User: The target is a type II toxin-antitoxin system HicA family toxin from a Gammaproteobacteria bacterium.

Target sequence: MAKPCTYRKLIKILKKHDSRFVIEEKRGKGSERMILHPDIDGREAAYPVKCHGEGTELRTGTVDAILRRFNLPKNLV

Starting nanobody, numbered sequentially along the chain: QVQLVESGGGLVQPGGSLRLSCAASGFTSDIATMAWFRQAPGKEREGVSWLMSIGGAKTYVDSVKDRFTISRHNANNTVYLQMNMLKPEDTAIYYCAAFEYRRPPSGTTRTDYWGQGTQVTVSS

Structure prediction before any mutation:
């Protein structure tokens, strides 16, 4: 089970682990961000995350879902 | 059948610029990710840049971020890598790649297409 963390910390951890992670904001969706990676098990992967600022606290369930989407170990966070 | 042909490599001084081209032909309807990889002498091939099918998103390895730009010209189906502020450590054979995704009934498969490579040498 992953630890909770802020959005800022999660993004920092992801990019340190794999520099190919990229974050895009959706236009017209000011609180939603897309976490993207070009190659998870041979496919592009994406996860939408609600973020009301870089300090937004992400619950453990959300962190777990992100790690699963990108096939990352739970202890990465 | 998909064919990828790179061009635009050469010898350049540190701080210089080059633009690599990857002409793609023989397309399938399912090409999803275009990419540039490089292989320096004595090293394993490493990814440099990806142009994703999701939203046209572009990503780069940290060592080239803010110096390299991937782009695509759809009319001639050519992918470019603009390389600025080149450093000796950028010296490598650069390969264009395409990762095609197919969804047969038995699961998703990926077919990788690679070009022959183009040499980039950054030397004073």
């Amino acid at each position: 089970m992953a630890k909770p963390c802020t959005y800022r910390k999660l993004i920092k951890i992801l990019k340190k682990h794999d520099s190919r992670f990229v974050i895009e904001e959706k236009r017209g969706k000011g609180s939603e961000r897309m976490i993207l990676h070009p190659d998870i098990d041979g496919r592009e992967a994406a996860y939408p995350v609600k973020c009301h600022g870089e300090g937004t606290e992400l619950r453990t369930g959300t962190v777990d879902a992100i790690l699963r989407r990108f096939n990352l170990p739970k202890n990465l966070v | 059948q998909v064919q990828l042909v790179e061009s635009g490599g050469g010898l350049v001084q540190p701080g210089g610029s080059l633009r690599l081209s990857c002409a793609a032909s023989g397309f399938t309807s399912d090409i999803a990710t275009m990419a540039w990889f490089r292989q320096a002498p004595g090293k394993e091939r490493e990814g440099v840049s990806w142009l994703m099918s999701i939203g046209g998103a572009k990503t780069y390895v940290d060592s080239v971020k803010d110096r390299f730009t991937i782009s695509r010209h759809n009319a001639n189906n050519t992918v470019y890598l603009q390389m600025n502020m080149l450093k000796p450590e950028d010296t490598a054979i650069y390969y264009c790649a395409a990762f095609e995704y197919r969804r047969p009934p038995s699961g998703t498969t990926r077919t990788d297409y690679w070009g022959q490579g183009t040499q980039v040498t950054v030397s004073s």

Expert: All structures here are computed, and each outcome is judged from a predicted interface rather than measured.

User: The first trial makes W50F/A57S in the nanobody's CDR2. What happens?

Expert: Computed binding goes down sharply. W50 rests against the target's R20 and P38, while A57 only grazes its E24 and L36. The variant has no reliable pose, perhaps because phenylalanine covers less surface than tryptophan, though A57S may contribute.

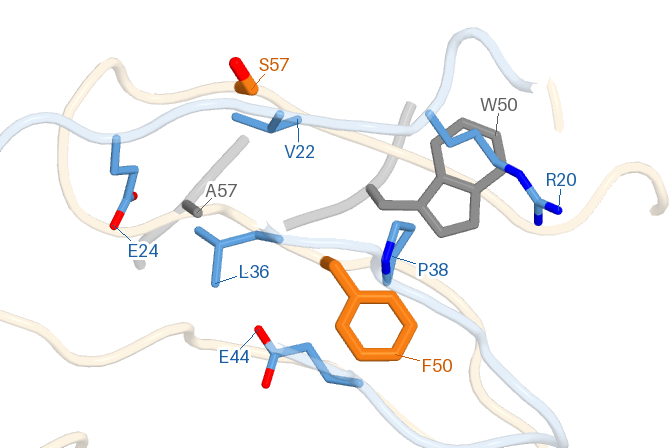
W50F/A57S near target R20, E24, L36 and P38, with old side chains gray, new ones orange and target residues blue. Only one of the repeated predictions is pictured each time, with dashes for its possible hydrogen bonds; the text goes by what most predictions agree on, which may be fewer bonds.

User: What about W50K, with R110S in CDR3?

Expert: This is predicted to be very harmful, and no convincing complex forms. Lysine would replace a broad ring with a positive charge beside target R20. Serine cannot reproduce R110's salt bridge to target D39, so either mutation could be responsible.

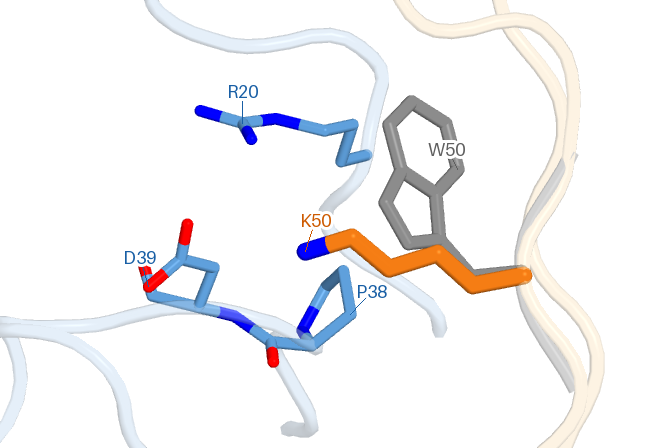
W50K, laid onto the parent's pose, with target R20, P38 and D39.

User: And Y101F/R102S, both in CDR3?

Expert: Computed binding goes up, and this becomes the parent. Y101 lies against target R43; without the hydroxyl, F101 contacts both G42 and R43. Position 102 has no lasting target contact before or after. The ring may fit this target loop better, but the mutations are not tested separately.

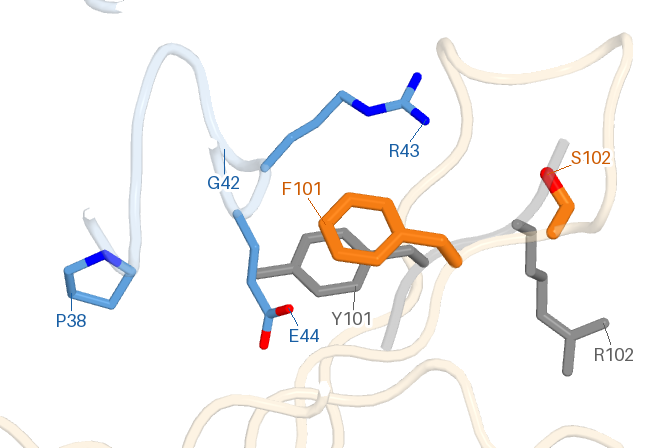
Y101F/R102S beside target G42, R43 and E44.

User: How does T59D in CDR2 fare with R110H?

Expert: The pair is predicted to be severely harmful, leaving the pose uncertain. T59 hydrogen-bonds to the backbone of target R20 and sits against R20 and P38, where aspartate would offer charge in place of a methyl group. R110 now hydrogen-bonds to the backbone of target G42, which the shorter histidine may not reach.

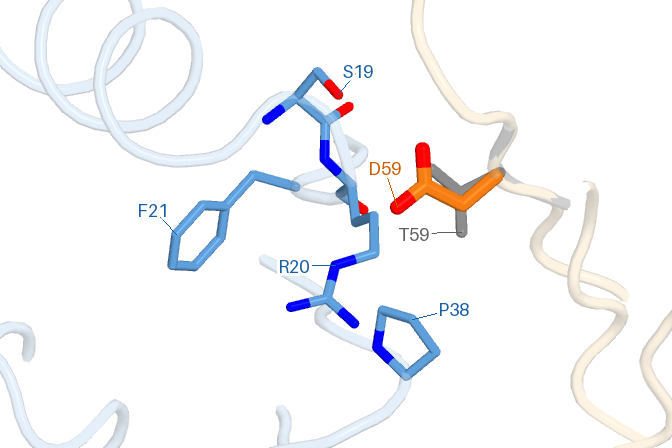
T59D, superimposed on the parent's pose, near target S19, R20 and P38.

User: What does F101Y/G107W do in CDR3?

Expert: Computed binding goes down. The tyrosine shifts from the target's G42 and R43 to R43 and E44, hydrogen-bonding to the E44 backbone. W107 just brushes R43, where glycine had no steady contact, and the binder's T59 gains target V22. These additions do not explain the decline.

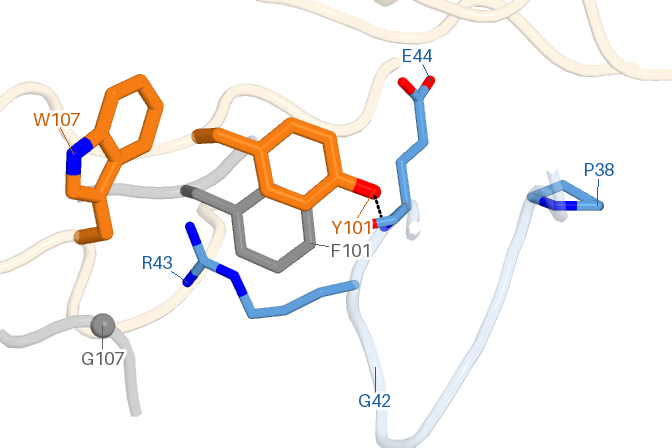
F101Y/G107W with target G42, R43 and E44.

User: Next is L51Y/A57W in CDR2.

Expert: Computed binding goes down steeply, with no dependable pose. A57 sits against target E24 in this parent, and tryptophan may be too large there. L51 makes no stable target contact, but tyrosine could disturb the neighboring binder residues that do.

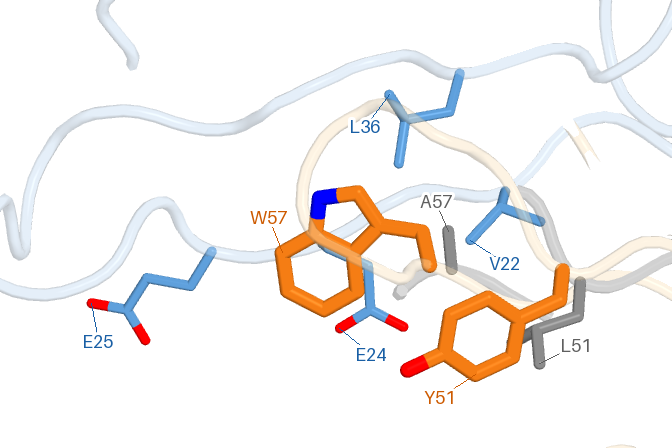
L51Y/A57W near target V22, E24 and L36.

User: What about S53K in CDR2 with F101W?

Expert: That is predicted to be harmful. S53 hydrogen-bonds to target E44 through both backbone and side chain; lysine keeps only the backbone bond and forms no salt bridge. W101 stays against target G42 and R43 and adds a hydrogen bond to the G42 backbone. Losing the serine hydroxyl may outweigh that gain.

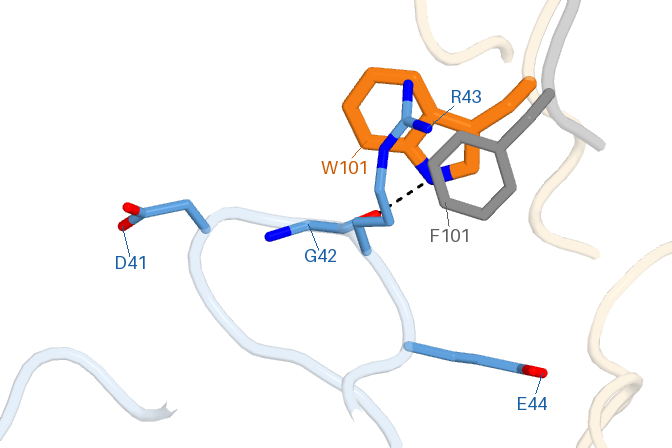
F101W beside target G42, R43 and E44.

User: And I54A in CDR2 with G107Y?

Expert: The prediction is very harmful, and the binder cannot be placed with confidence. I54 nestles against target L36, E44 and A46, and its backbone hydrogen-bonds to E44. Alanine would remove much of that nonpolar surface. G107 has no steady target contact, but replacing a flexible glycine could also reshape CDR3.

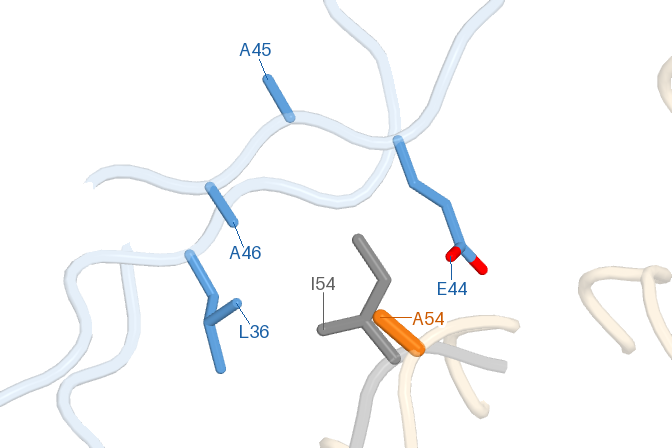
I54A, laid onto the parent's pose, with target L36, E44 and A46.

User: What happens with L51M/F101Y?

Expert: Computed binding goes down. Position 51 stays clear of the target, while the ring at 101 leaves target G42 and R43 for E44. Together with the earlier trials, this suggests that phenylalanine suits the site better than tyrosine, although a second mutation is always present.

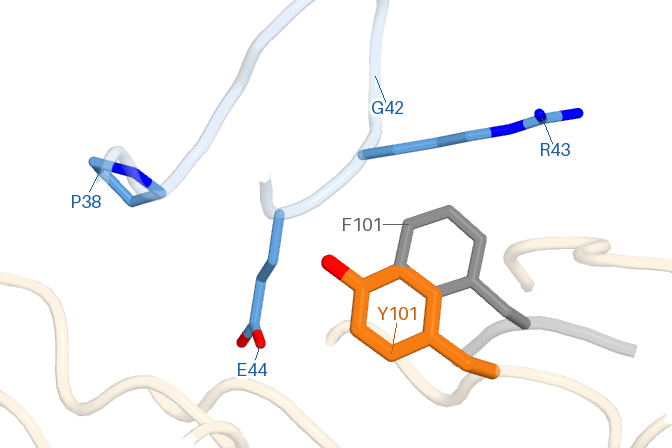
F101Y near target G42, R43 and E44.

User: How about A32Y in CDR1 with S106L in CDR3?

Expert: These are predicted to be helpful and are carried into the new parent. A32 only skims target E44, and neither Y32 nor residue 106, old or new, holds a target contact. Elsewhere, the binder's M52 gains target V22, framework D62 hydrogen-bonds to target S19, and the E100 backbone bonds to target R43. S53 loses its side-chain bond to E44, and F101 leaves G42 and R43. The benefit seems indirect, perhaps through loop shape.

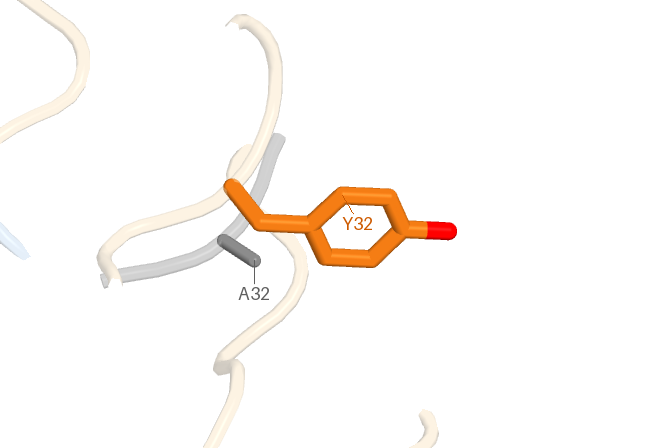
A32Y, with no target residue close enough to be drawn.

User: What do I54K/T59Y do in CDR2?

Expert: Computed binding goes down heavily, and no trustworthy pose emerges. Lysine would put a charge where I54 meets target L36 and E44. T59 fits against target R20, V22 and P38 while bonding to the R20 backbone, an arrangement a bulky tyrosine probably cannot keep.

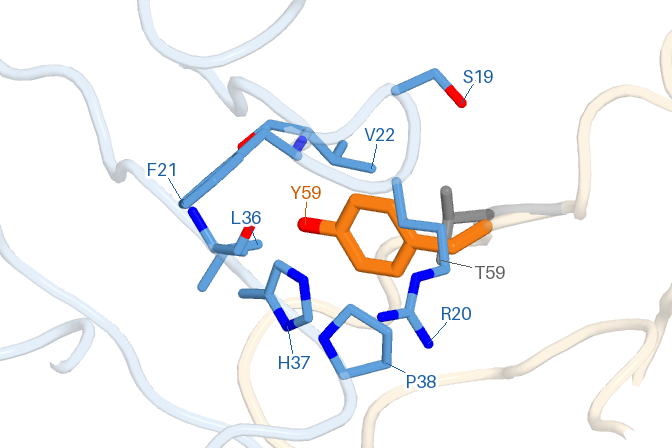
T59Y, superimposed on the parent's pose, near target R20, V22 and P38.

User: And W50Y/M52K, also in CDR2?

Expert: They are predicted to be strongly harmful, with the pose unresolved. M52 lies among target V22, L36, H37, P38 and E44, a largely nonpolar patch where burying lysine would likely be costly. Tyrosine also shrinks the ring that W50 presents to target R20 and P38.

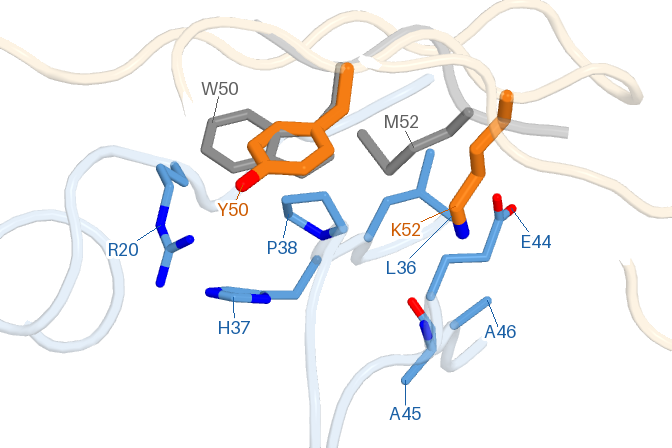
W50Y/M52K, laid onto the parent's pose, with target R20, L36, P38 and E44.

User: What about F101N/T109R in CDR3?

Expert: Computed binding goes up, making this the parent. F101 by now simply rests on target E44; asparagine keeps that contact and adds a hydrogen bond. The binder's S53 also regains its side-chain bond to E44. Position 109 has no persistent target contact either way. A small amide plausibly suits the glutamate better than a ring does, though R109 may help indirectly.

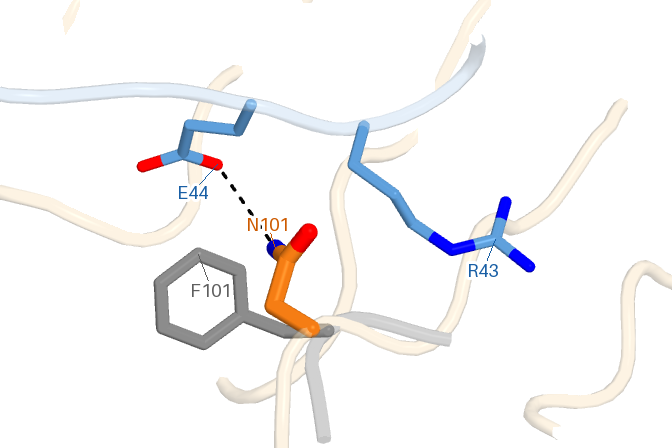
F101N beside target R43 and E44.

User: How does N101F/T111F in CDR3 compare?

Expert: It is predicted to be harmful. F101 moves onto target G42 and R43, giving up the E44 hydrogen bond, and position 111 remains off the target. The binder's M52 loses V22 and E100 loses its bond to R43. I54 gains target A46, and R110 gains G42 and escapes the nearby positive charge of R43, apparently without compensating. This supports asparagine at 101, although T111F clouds the comparison.

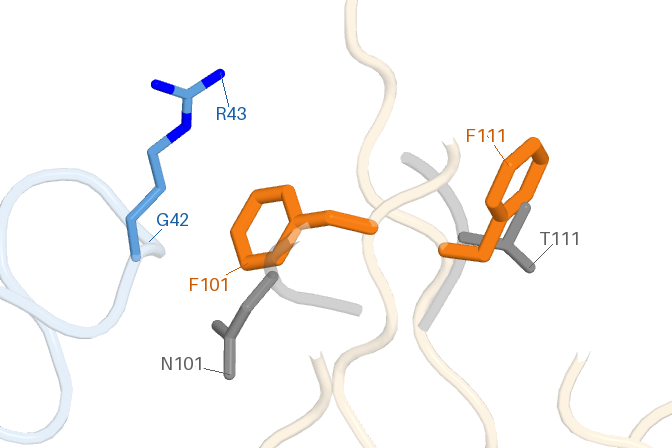
N101F/T111F near target G42 and R43, with the parent laid onto the new pose.

User: And M52F, with F99G in CDR3?

Expert: Computed binding goes down a long way, without a credible pose. Phenylalanine is nonpolar like methionine, but its rigid ring may not fit around target L36, H37 and P38. F99 hardly reaches target G42 and R43, yet glycine there could loosen CDR3.

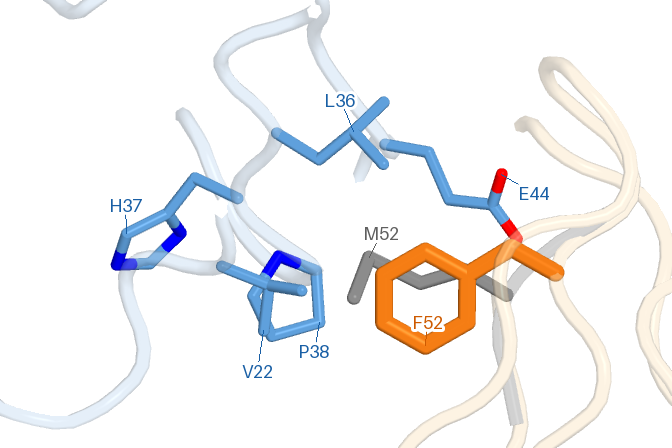
M52F among target V22, L36, H37, P38 and E44.

User: What about K58P in CDR2 with R110T?

Expert: This is predicted to be highly harmful, and the placement becomes unreliable. K58 makes only glancing contact with target V22, but proline could distort the backbone next to the binder's T59. Threonine would remove R110's contact with target R43 along with their like-charge pairing, so relieving that repulsion is evidently not enough here.

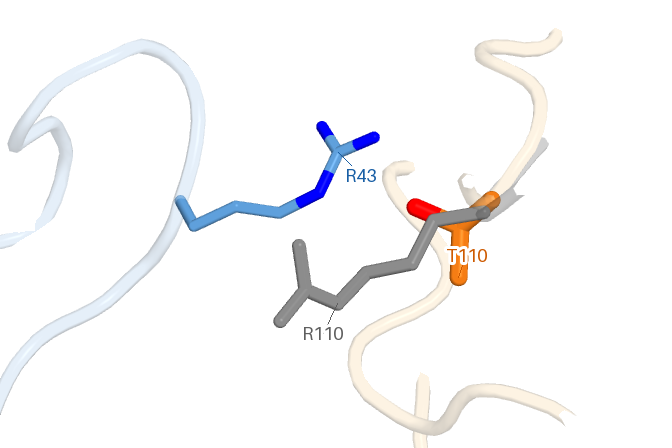
R110T, superimposed on the parent's pose, beside target R43.

User: Which design is best overall, and what does this target want?

Expert: The best carries A32Y/Y101N/R102S/S106L/T109R. Its computed binding is far better than the start's, with a moderately confident interface.

Final sequence: QVQLVESGGGLVQPGGSLRLSCAASGFTSDIYTMAWFRQAPGKEREGVSWLMSIGGAKTYVDSVKDRFTISRHNANNTVYLQMNMLKPEDTAIYYCAAFENSRPPLGTRRTDYWGQGTQVTVSS

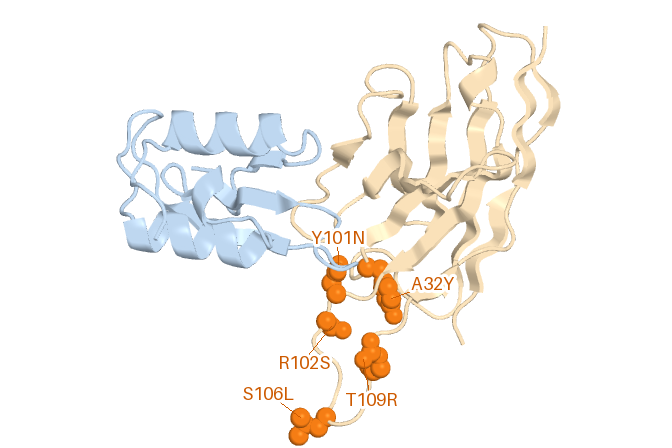
The final complex, with the target pale blue, the binder pale orange and side chains differing from the start as orange spheres.

The predictions favor keeping the binder's CDR2 surface: broad, aromatic W50 on target R20 and P38, flexible M52 among V22, L36, H37 and P38, branched I54 on L36, small A57 beside E24, and compact T59 bonded to the R20 backbone.

They also favor small, neutral hydrogen-bonding side chains around target E44, supplied by the binder's T33, S53 and N101, with backbone bonds from S53 and I54. Target R43 is held by the binder's E100 backbone, a salt bridge from D112 and contact with R110, while binder D62 bonds to target S19.

The changes to avoid are added charge or altered size at binder positions 50, 52, 54, 57 and 59, lysine at 53, a return to rings at 101, and replacement of R110. Since every trial pairs two mutations, these preferences are inferences from the predicted patterns.